# Designing a minibinder against a VOC domain-containing protein

The target is a VOC domain-containing protein from the Parcubacteria group.

Target sequence: MIAHVSIHVLNYEKSKDFYTKALAPLGYEVVMDMSQHKVTGFGVKGMPDFWIIERKENSGGEHAAILVGDKSMVDKFYKAALEAGGKDNGAPGIREEYSPDYYAAFIFDLDGNNIEAVCFK

Starting binder sequence: RKNKKRRYITVTEPVYFLIVPDDKLLVIDENGKVDVYNAEGVDEIVVTDSEGRRYLADVETGEWRELPQ

This is the structural model for those sequences.
């Protein structure tokens, strides 16, 4: 068994395009593309650890957090996600309520899933 | 309290597994080979790996968690 995260989306093709653009600043790319099953695995260095799965019922409202290397990656993720059609859910900044070094940004994807990029600096 | 139907699958190598619509479980190996299992009428799937670790997948939600040994 290999650890991974799955997010459910309403429209596979639109969400694949969104995540391809939003995750690119983090070094993520499509690693496994199974369009006949409406599934795509995104990852770094050939390791898919972020999956999207089409589900026409009850999609949206999920949360995933991606640990990234520095504040610049958090900022670039936020900008890229908004440009790809996502919605703001928390601009890049320190989240002192979590810890003094918690720097994160939050966006909603096309279906209202809450996607966070976080680093500790 | 209803008895949930479970299906048990044992794998011999590292895999990704995903619940997709139409009551299917995809089991994907490191090379991208896909085995498809029918989960129609099944509430939960228990996957046991080669080290005896067990994982429970909820067919309705697609969520999974590791079970205690």
């Amino acid at each position: 068994m290999i650890a991974h995260v799955s997010i459910h989306v309403l429209n596979y093709e639109k969400s694949k395009d969104f995540y391809t653009k939003a995750l690119a600043p983090l070094g993520y790319e499509v690693v496994m593309d199974m369009s006949q099953h409406k599934v795509t695995g995104f990852g770094v260095k050939g390791m898919p650890d972020f999956w999207i799965i089409e589900r026409k019922e009850n999609s949206g409202g999920e949360h995933a957090a991606i640990l990234v290397g520095d504040k610049s990656m958090v900022d670039k993720f936020y900008k890229a996600a908004l440009e790809a059609g996502g919605k703001d859910n928390g601009a890049p900044g320190i989240r002192e309520e979590y810890s003094p070094d918690y720097y994160a940004a939050f966006i909603f994807d096309l279906d209202g899933n809450n996607i966070e990029a976080v680093c500790f600096k | 309290r209803k008895n949930k139907k479970r299906r048990y699958i044992t794998v011999t190598e590292p895999v990704y597994f995903l619940i997709v619509p139409d009551d299917k479980l995809l089991v994907i190996d490191e090379n991208g080979k896909v085995d498809v299992y029918n989960a129609e009428g099944v509430d939960e799937i228990v996957v046991t790996d080669s080290e005896g670790r067990r994982y429970l997948a909820d067919v309705e939600t697609g969520e999974w968690r590791e079970l205690p040994q």

All structures and outcomes described here are computational predictions, and none has been checked by experiment.

## Around the target's N-terminus and R55

The first design changes E to H at binder position 30, a loop site that only grazes target I2 and M32. The substitution is predicted to destabilize the complex. The binder cannot be placed reliably, so no contacts explain the result, and the starting binder remains the parent sequence.

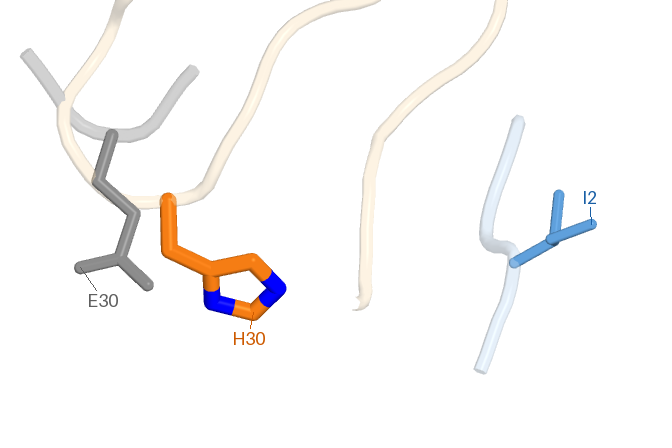
E to H at position 30 is shown with target I2, with the old side chain in gray, the new one in orange and the target in blue. Dashes in these pictures mark polar contacts in a single prediction; the discussion ignores those that don't recur across predictions.

Next, P to V at position 14 accompanies P to S at position 21. Both prolines sit in loops, P14 brushing target M1 and I2, and P21 resting against target E54 and R55. The modelled interface deteriorates, with no clear binding geometry. Losing two prolines may loosen the backbone, but their effects cannot be separated.

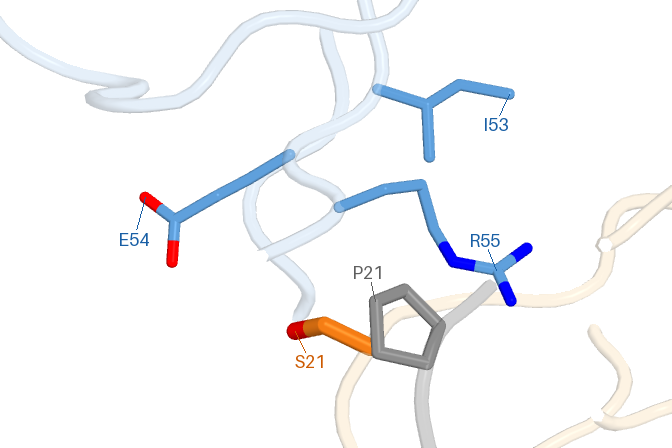
P to S at position 21 is shown with target I53, E54 and R55.

Another design combines D to V at position 29 with Y to F at position 55. Both are strand residues, with D29 just reaching target M32 and Y55 lying against target M1. The pair is predicted to be deleterious. The binder's placement is uncertain, leaving open whether the lost charge or the lost hydroxyl matters.

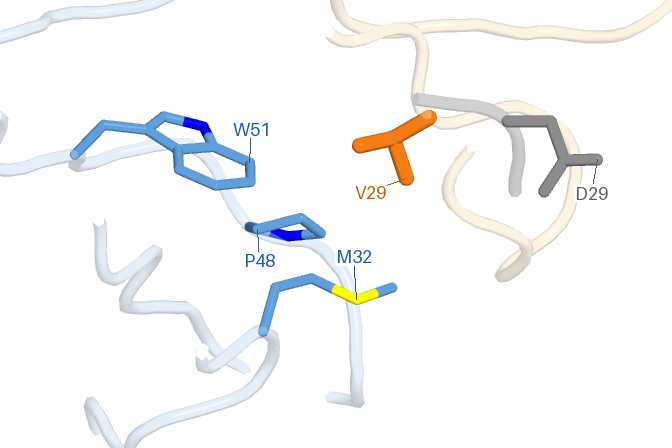
D to V at position 29 appears with target M32, P48 and W51.

P to I at position 14 comes with Y to W at position 16. While P14 skims the target's N-terminus, Y16 on the binder's second strand nestles among target I2, M32, P48 and W51. This design is predicted to destabilize the complex and yields no dependable contacts. The larger indole may fit poorly, although position 14 could also be responsible.

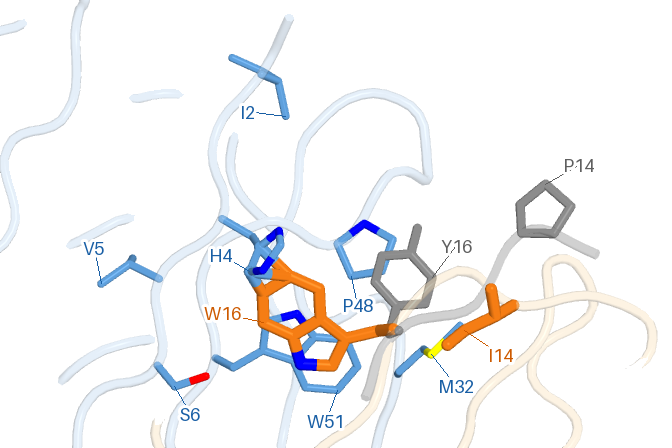
Y to W at position 16 and P to I at position 14 are drawn with target residues including I2, M32, P48 and W51.

F to Y at position 17 adds a hydroxyl to a residue that contacts target M1 and hydrogen-bonds through its backbone to target H4. The modelled interface deteriorates, and the new arrangement is unresolved. One possibility is that the hydroxyl lacks a partner in the starting orientation.

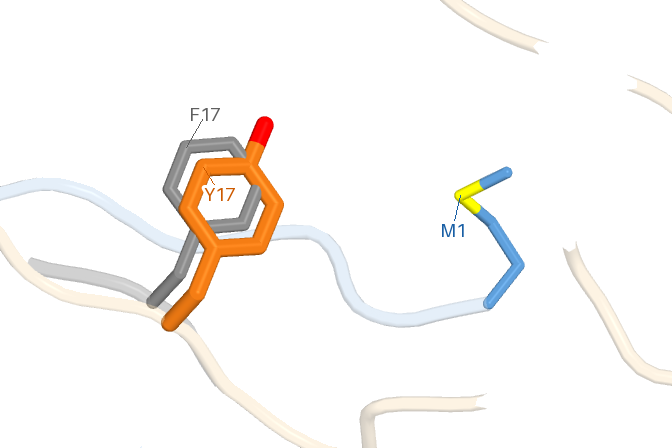
F to Y at position 17 is shown with target M1.

On the binder's fifth strand, V to L at position 47 lengthens another side chain touching target M1. The substitution is predicted to be deleterious. No trustworthy structure emerges, though leucine generally favors strands less than the beta-branched valine does, which might contribute.

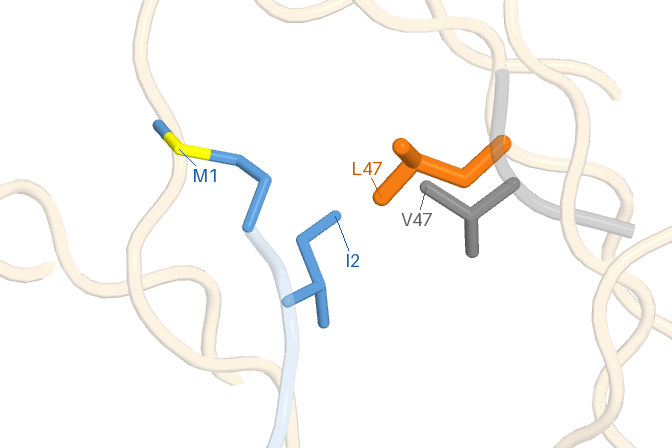
V to L at position 47 appears with target M1 and I2.

The next design pairs E to V at position 30 with V to L at position 34. Binder E30 lightly touches target I2 and M32, and binder V34, on the fourth strand, meets target M34. Together they are predicted to destabilize the complex. The new contacts are uncertain, but adding hydrophobic surface here does not appear sufficient.

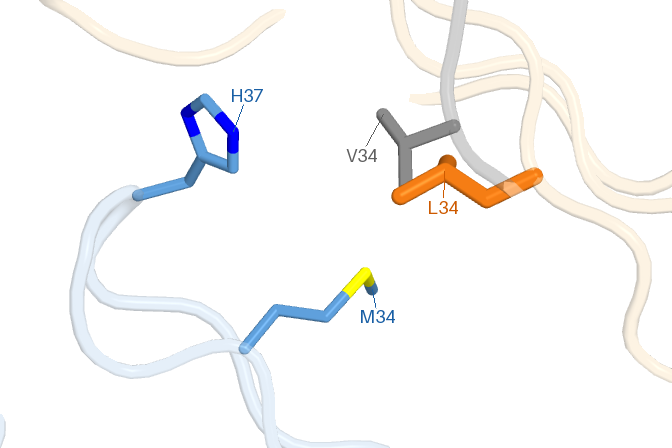
V to L at binder position 34 is drawn with target M34 and H37.

Y to M at position 16 puts a flexible chain in place of the ring lying among target I2, M32, P48 and W51. The modelled interface deteriorates, leaving no well-defined complex. Taken with the tryptophan design, this suggests that tyrosine's shape or hydroxyl matters beyond simple hydrophobicity.

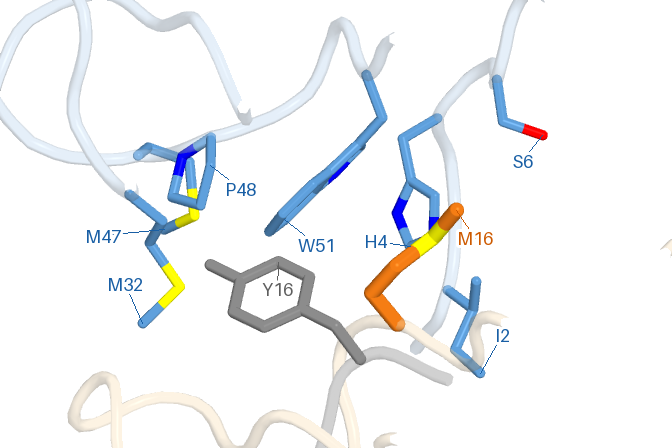
Y to M at position 16 is shown with target residues including I2, M32, P48 and W51.

T to R at position 61 alters a binder loop residue whose backbone hydrogen-bonds to target R55. The change is predicted to be deleterious. Repulsion between the arginines is plausible, but the structure is too uncertain to show it. The parent sequence is still the starting binder.

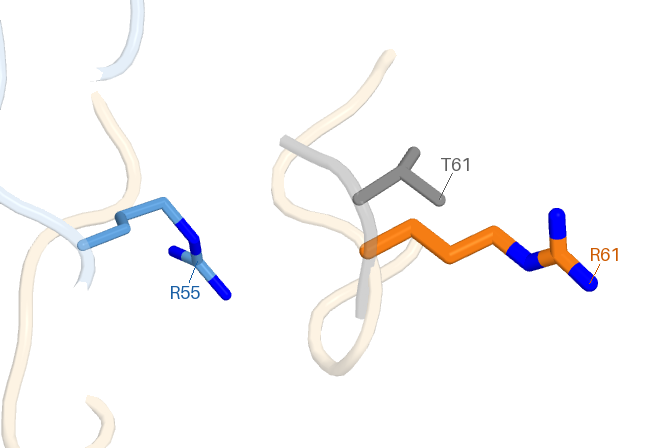
T to R at position 61 appears with target R55.

P to T at position 21 replaces the proline that lies against target E54 and R55, just after the binder's second strand. The modelled interface improves greatly, and this design becomes the parent sequence. The T21 backbone hydrogen-bonds to target R55, and the binder shifts. Its F17 leaves target M1 for H4 and W51, its I19 gains target V39, and its Y16 and L18 lose target W51.

Proline restricts the backbone and lacks an amide hydrogen, so its removal may permit the new arrangement. Serine also removes those limits, which suggests that either threonine's branched shape matters or the accompanying change at position 14 masked a benefit earlier.

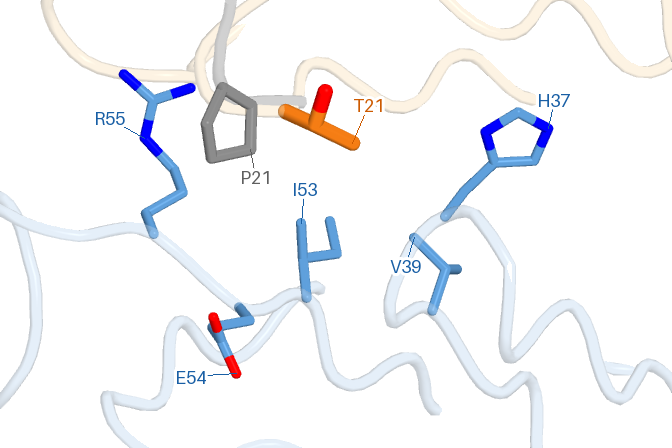
P to T at position 21 is drawn with target H37, V39, I53, E54 and R55.

## The target's hydrophobic face and adjoining loop

I to S at position 19 is combined with L to V at position 26. On adjacent binder strands, I19 sits against target V39, W51 and I53, and L26 against target M34 and H37. The pair is predicted to destabilize the complex strongly, and no reliable orientation emerges. Both side chains shrink, probably sacrificing hydrophobic packing, though their shares are unknown.

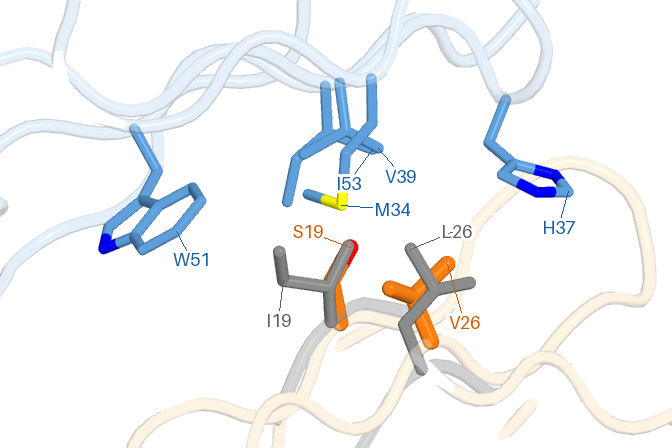
I to S at position 19 and L to V at position 26 appear with target M34, H37, V39, W51 and I53.

V to K at position 20 comes with I to H at position 28. The V20 backbone hydrogen-bonds to target R55, while I28, on the third strand, contacts target M32 and W51. The modelled interface deteriorates sharply, and the binder's position becomes unclear. Polar histidine may suit that nonpolar patch poorly, or lysine may be unwelcome near target R55.

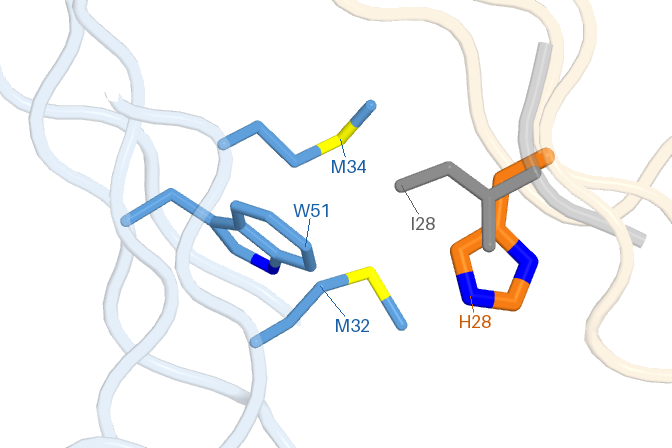
I to H at position 28 is shown with target M32, M34 and W51.

D to W at position 22 replaces a loop aspartate that lies along target R55 and K56 and hydrogen-bonds to the K56 backbone. It is predicted to be highly deleterious. Tryptophan only grazes R55, and the hydrogen bond disappears. A small acidic residue seems better matched to this basic loop, and the parent sequence keeps it.

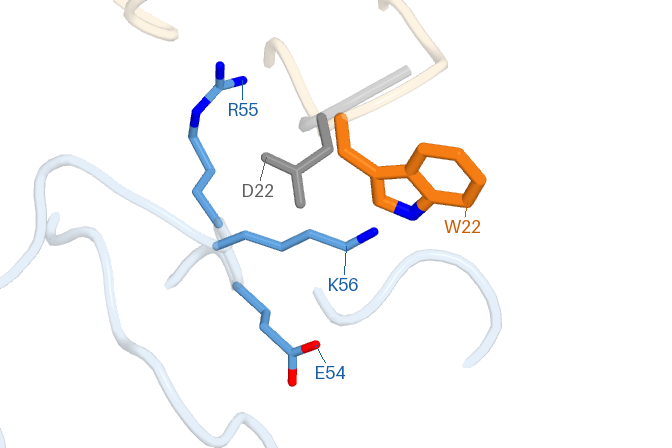
D to W at position 22 is drawn with target E54, R55 and K56.

## Beside target H4 and S6

F to Y at position 17 returns, now with the phenylalanine resting against target H4 and W51. This time it is predicted to stabilize the complex, and it joins the parent sequence. Tyrosine keeps both contacts and hydrogen-bonds to the side chain and backbone of target S6. The binder's shift has probably given the hydroxyl partners, showing how a substitution's effect can depend on its background.

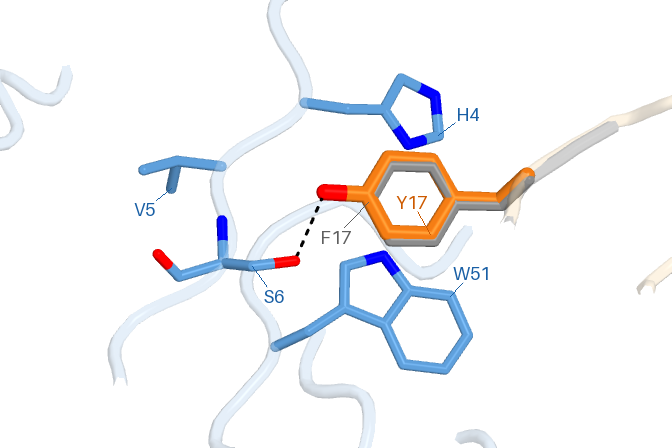
F to Y at position 17 appears with target H4, V5, S6 and W51.

K to H at position 2 is paired with Y to E at position 17. Binder K2, in a loop, has no persistent target contact, whereas Y17 touches target H4 and W51 and bonds to S6. The design is predicted to be beneficial, and both substitutions enter the parent sequence.

Binder E17 gives up the bonds to S6, but still contacts target H4 and W51 and gains a hydrogen bond to H4. Binder H2 makes no lasting contact. A carboxylate is a good partner for histidine, which may explain the gain, but neither substitution is tested alone.

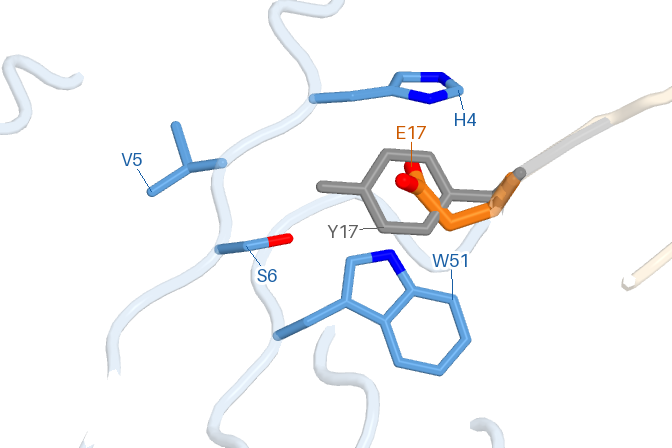
Y to E at position 17 is shown with target H4, V5, S6 and W51.

## Across target M32, W51 and H37

I to K at position 28 introduces a charge where isoleucine meets target M32 and W51. It is predicted to destabilize the complex severely, with no credible placement of the binder. As in the design with histidine here, a polar group probably cannot replace compact hydrophobic packing.

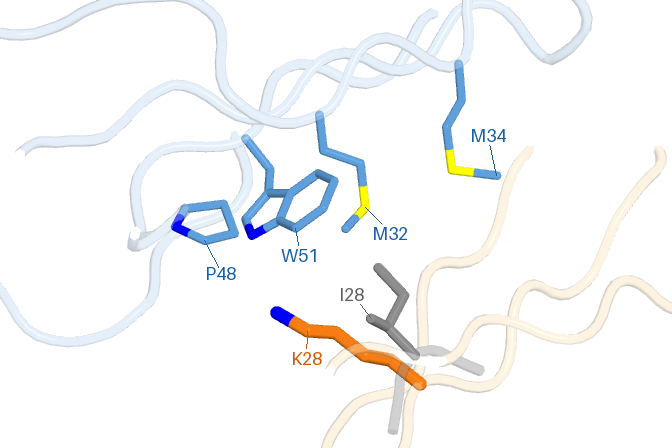
I to K at position 28 is drawn with target M32, M34, P48 and W51.

I to Q at position 19 accompanies T to Q at position 21. Binder I19 covers target V39, W51 and I53, while T21 touches target I53 and bonds through its backbone to R55. The modelled interface deteriorates markedly, and the new contacts cannot be established. Long polar side chains may fit poorly where short branched ones sat, although either substitution could dominate.

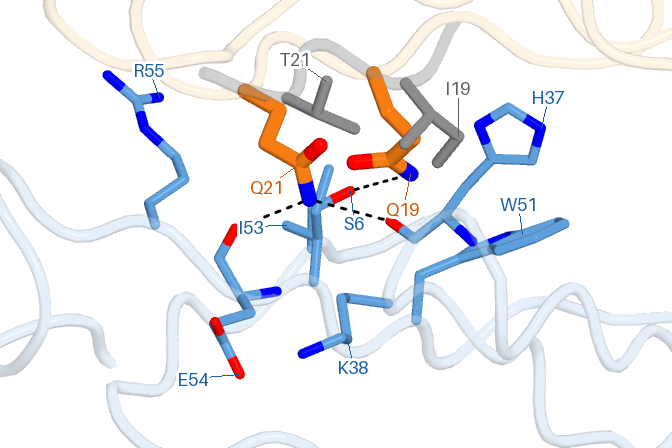
T to Q at position 21 and I to Q at position 19 appear with target residues including W51, I53 and R55.

K to R at position 24 comes with V to Q at position 34. These binder strand residues contact target H37 and M34, respectively. The combination is predicted to be strongly deleterious and is not carried forward. Binder R24 hydrogen-bonds to target H37, and Q34 touches target M32 and M34. These apparent gains do not explain the outcome.

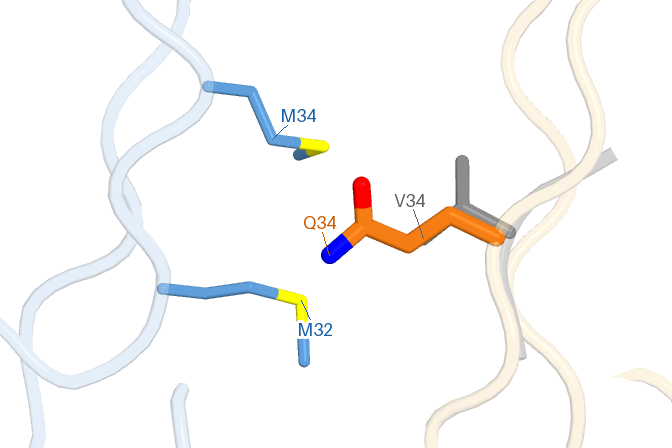
V to Q at binder position 34 is shown with target M32 and M34.

## The interface as a whole

The best design carries K to H at position 2, F to E at position 17 and P to T at position 21. Its modelled interface is greatly improved over the start and is predicted with confidence.

Final binder sequence: RHNKKRRYITVTEPVYELIVTDDKLLVIDENGKVDVYNAEGVDEIVVTDSEGRRYLADVETGEWRELPQ

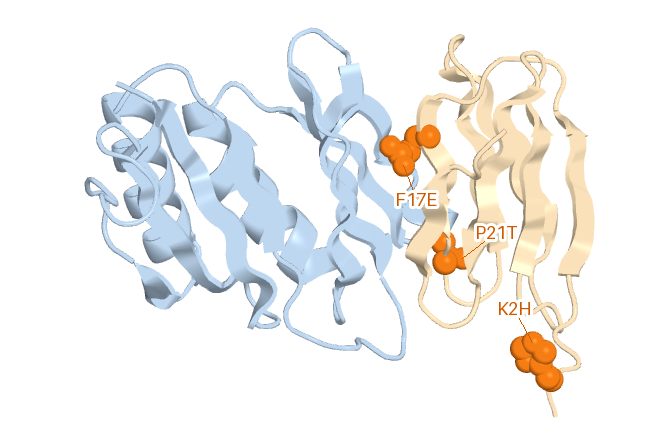
The final complex shows the target in pale blue and the binder in pale orange, with side chains that differ from the start as orange spheres.

The predictions favor a hydrophobic center, with binder I19 against target V39, W51 and I53, and binder L26, I28 and V34 covering the patch around target M32 and M34. Tyrosine is preferred at binder position 16, though alternatives were tried only in the starting binder. It ends up against target H4, M47 and P48, hydrogen-bonding to H4 and the P48 backbone.

Around this center, they favor specific polar partners. Binder position 17 suits glutamate bonding to target H4, or tyrosine bonding to S6 once the binder has shifted. Threonine at position 21 and aspartate at 22 suit the target's basic loop, where the backbones of binder V20, T21, V59 and E60 all bond to target R55.

The predictions argue against proline at position 21, a bulky aromatic at 22 and lysine at 28. Designs that shrink the other central hydrophobic residues or make them polar also fare badly, although that evidence comes from paired substitutions.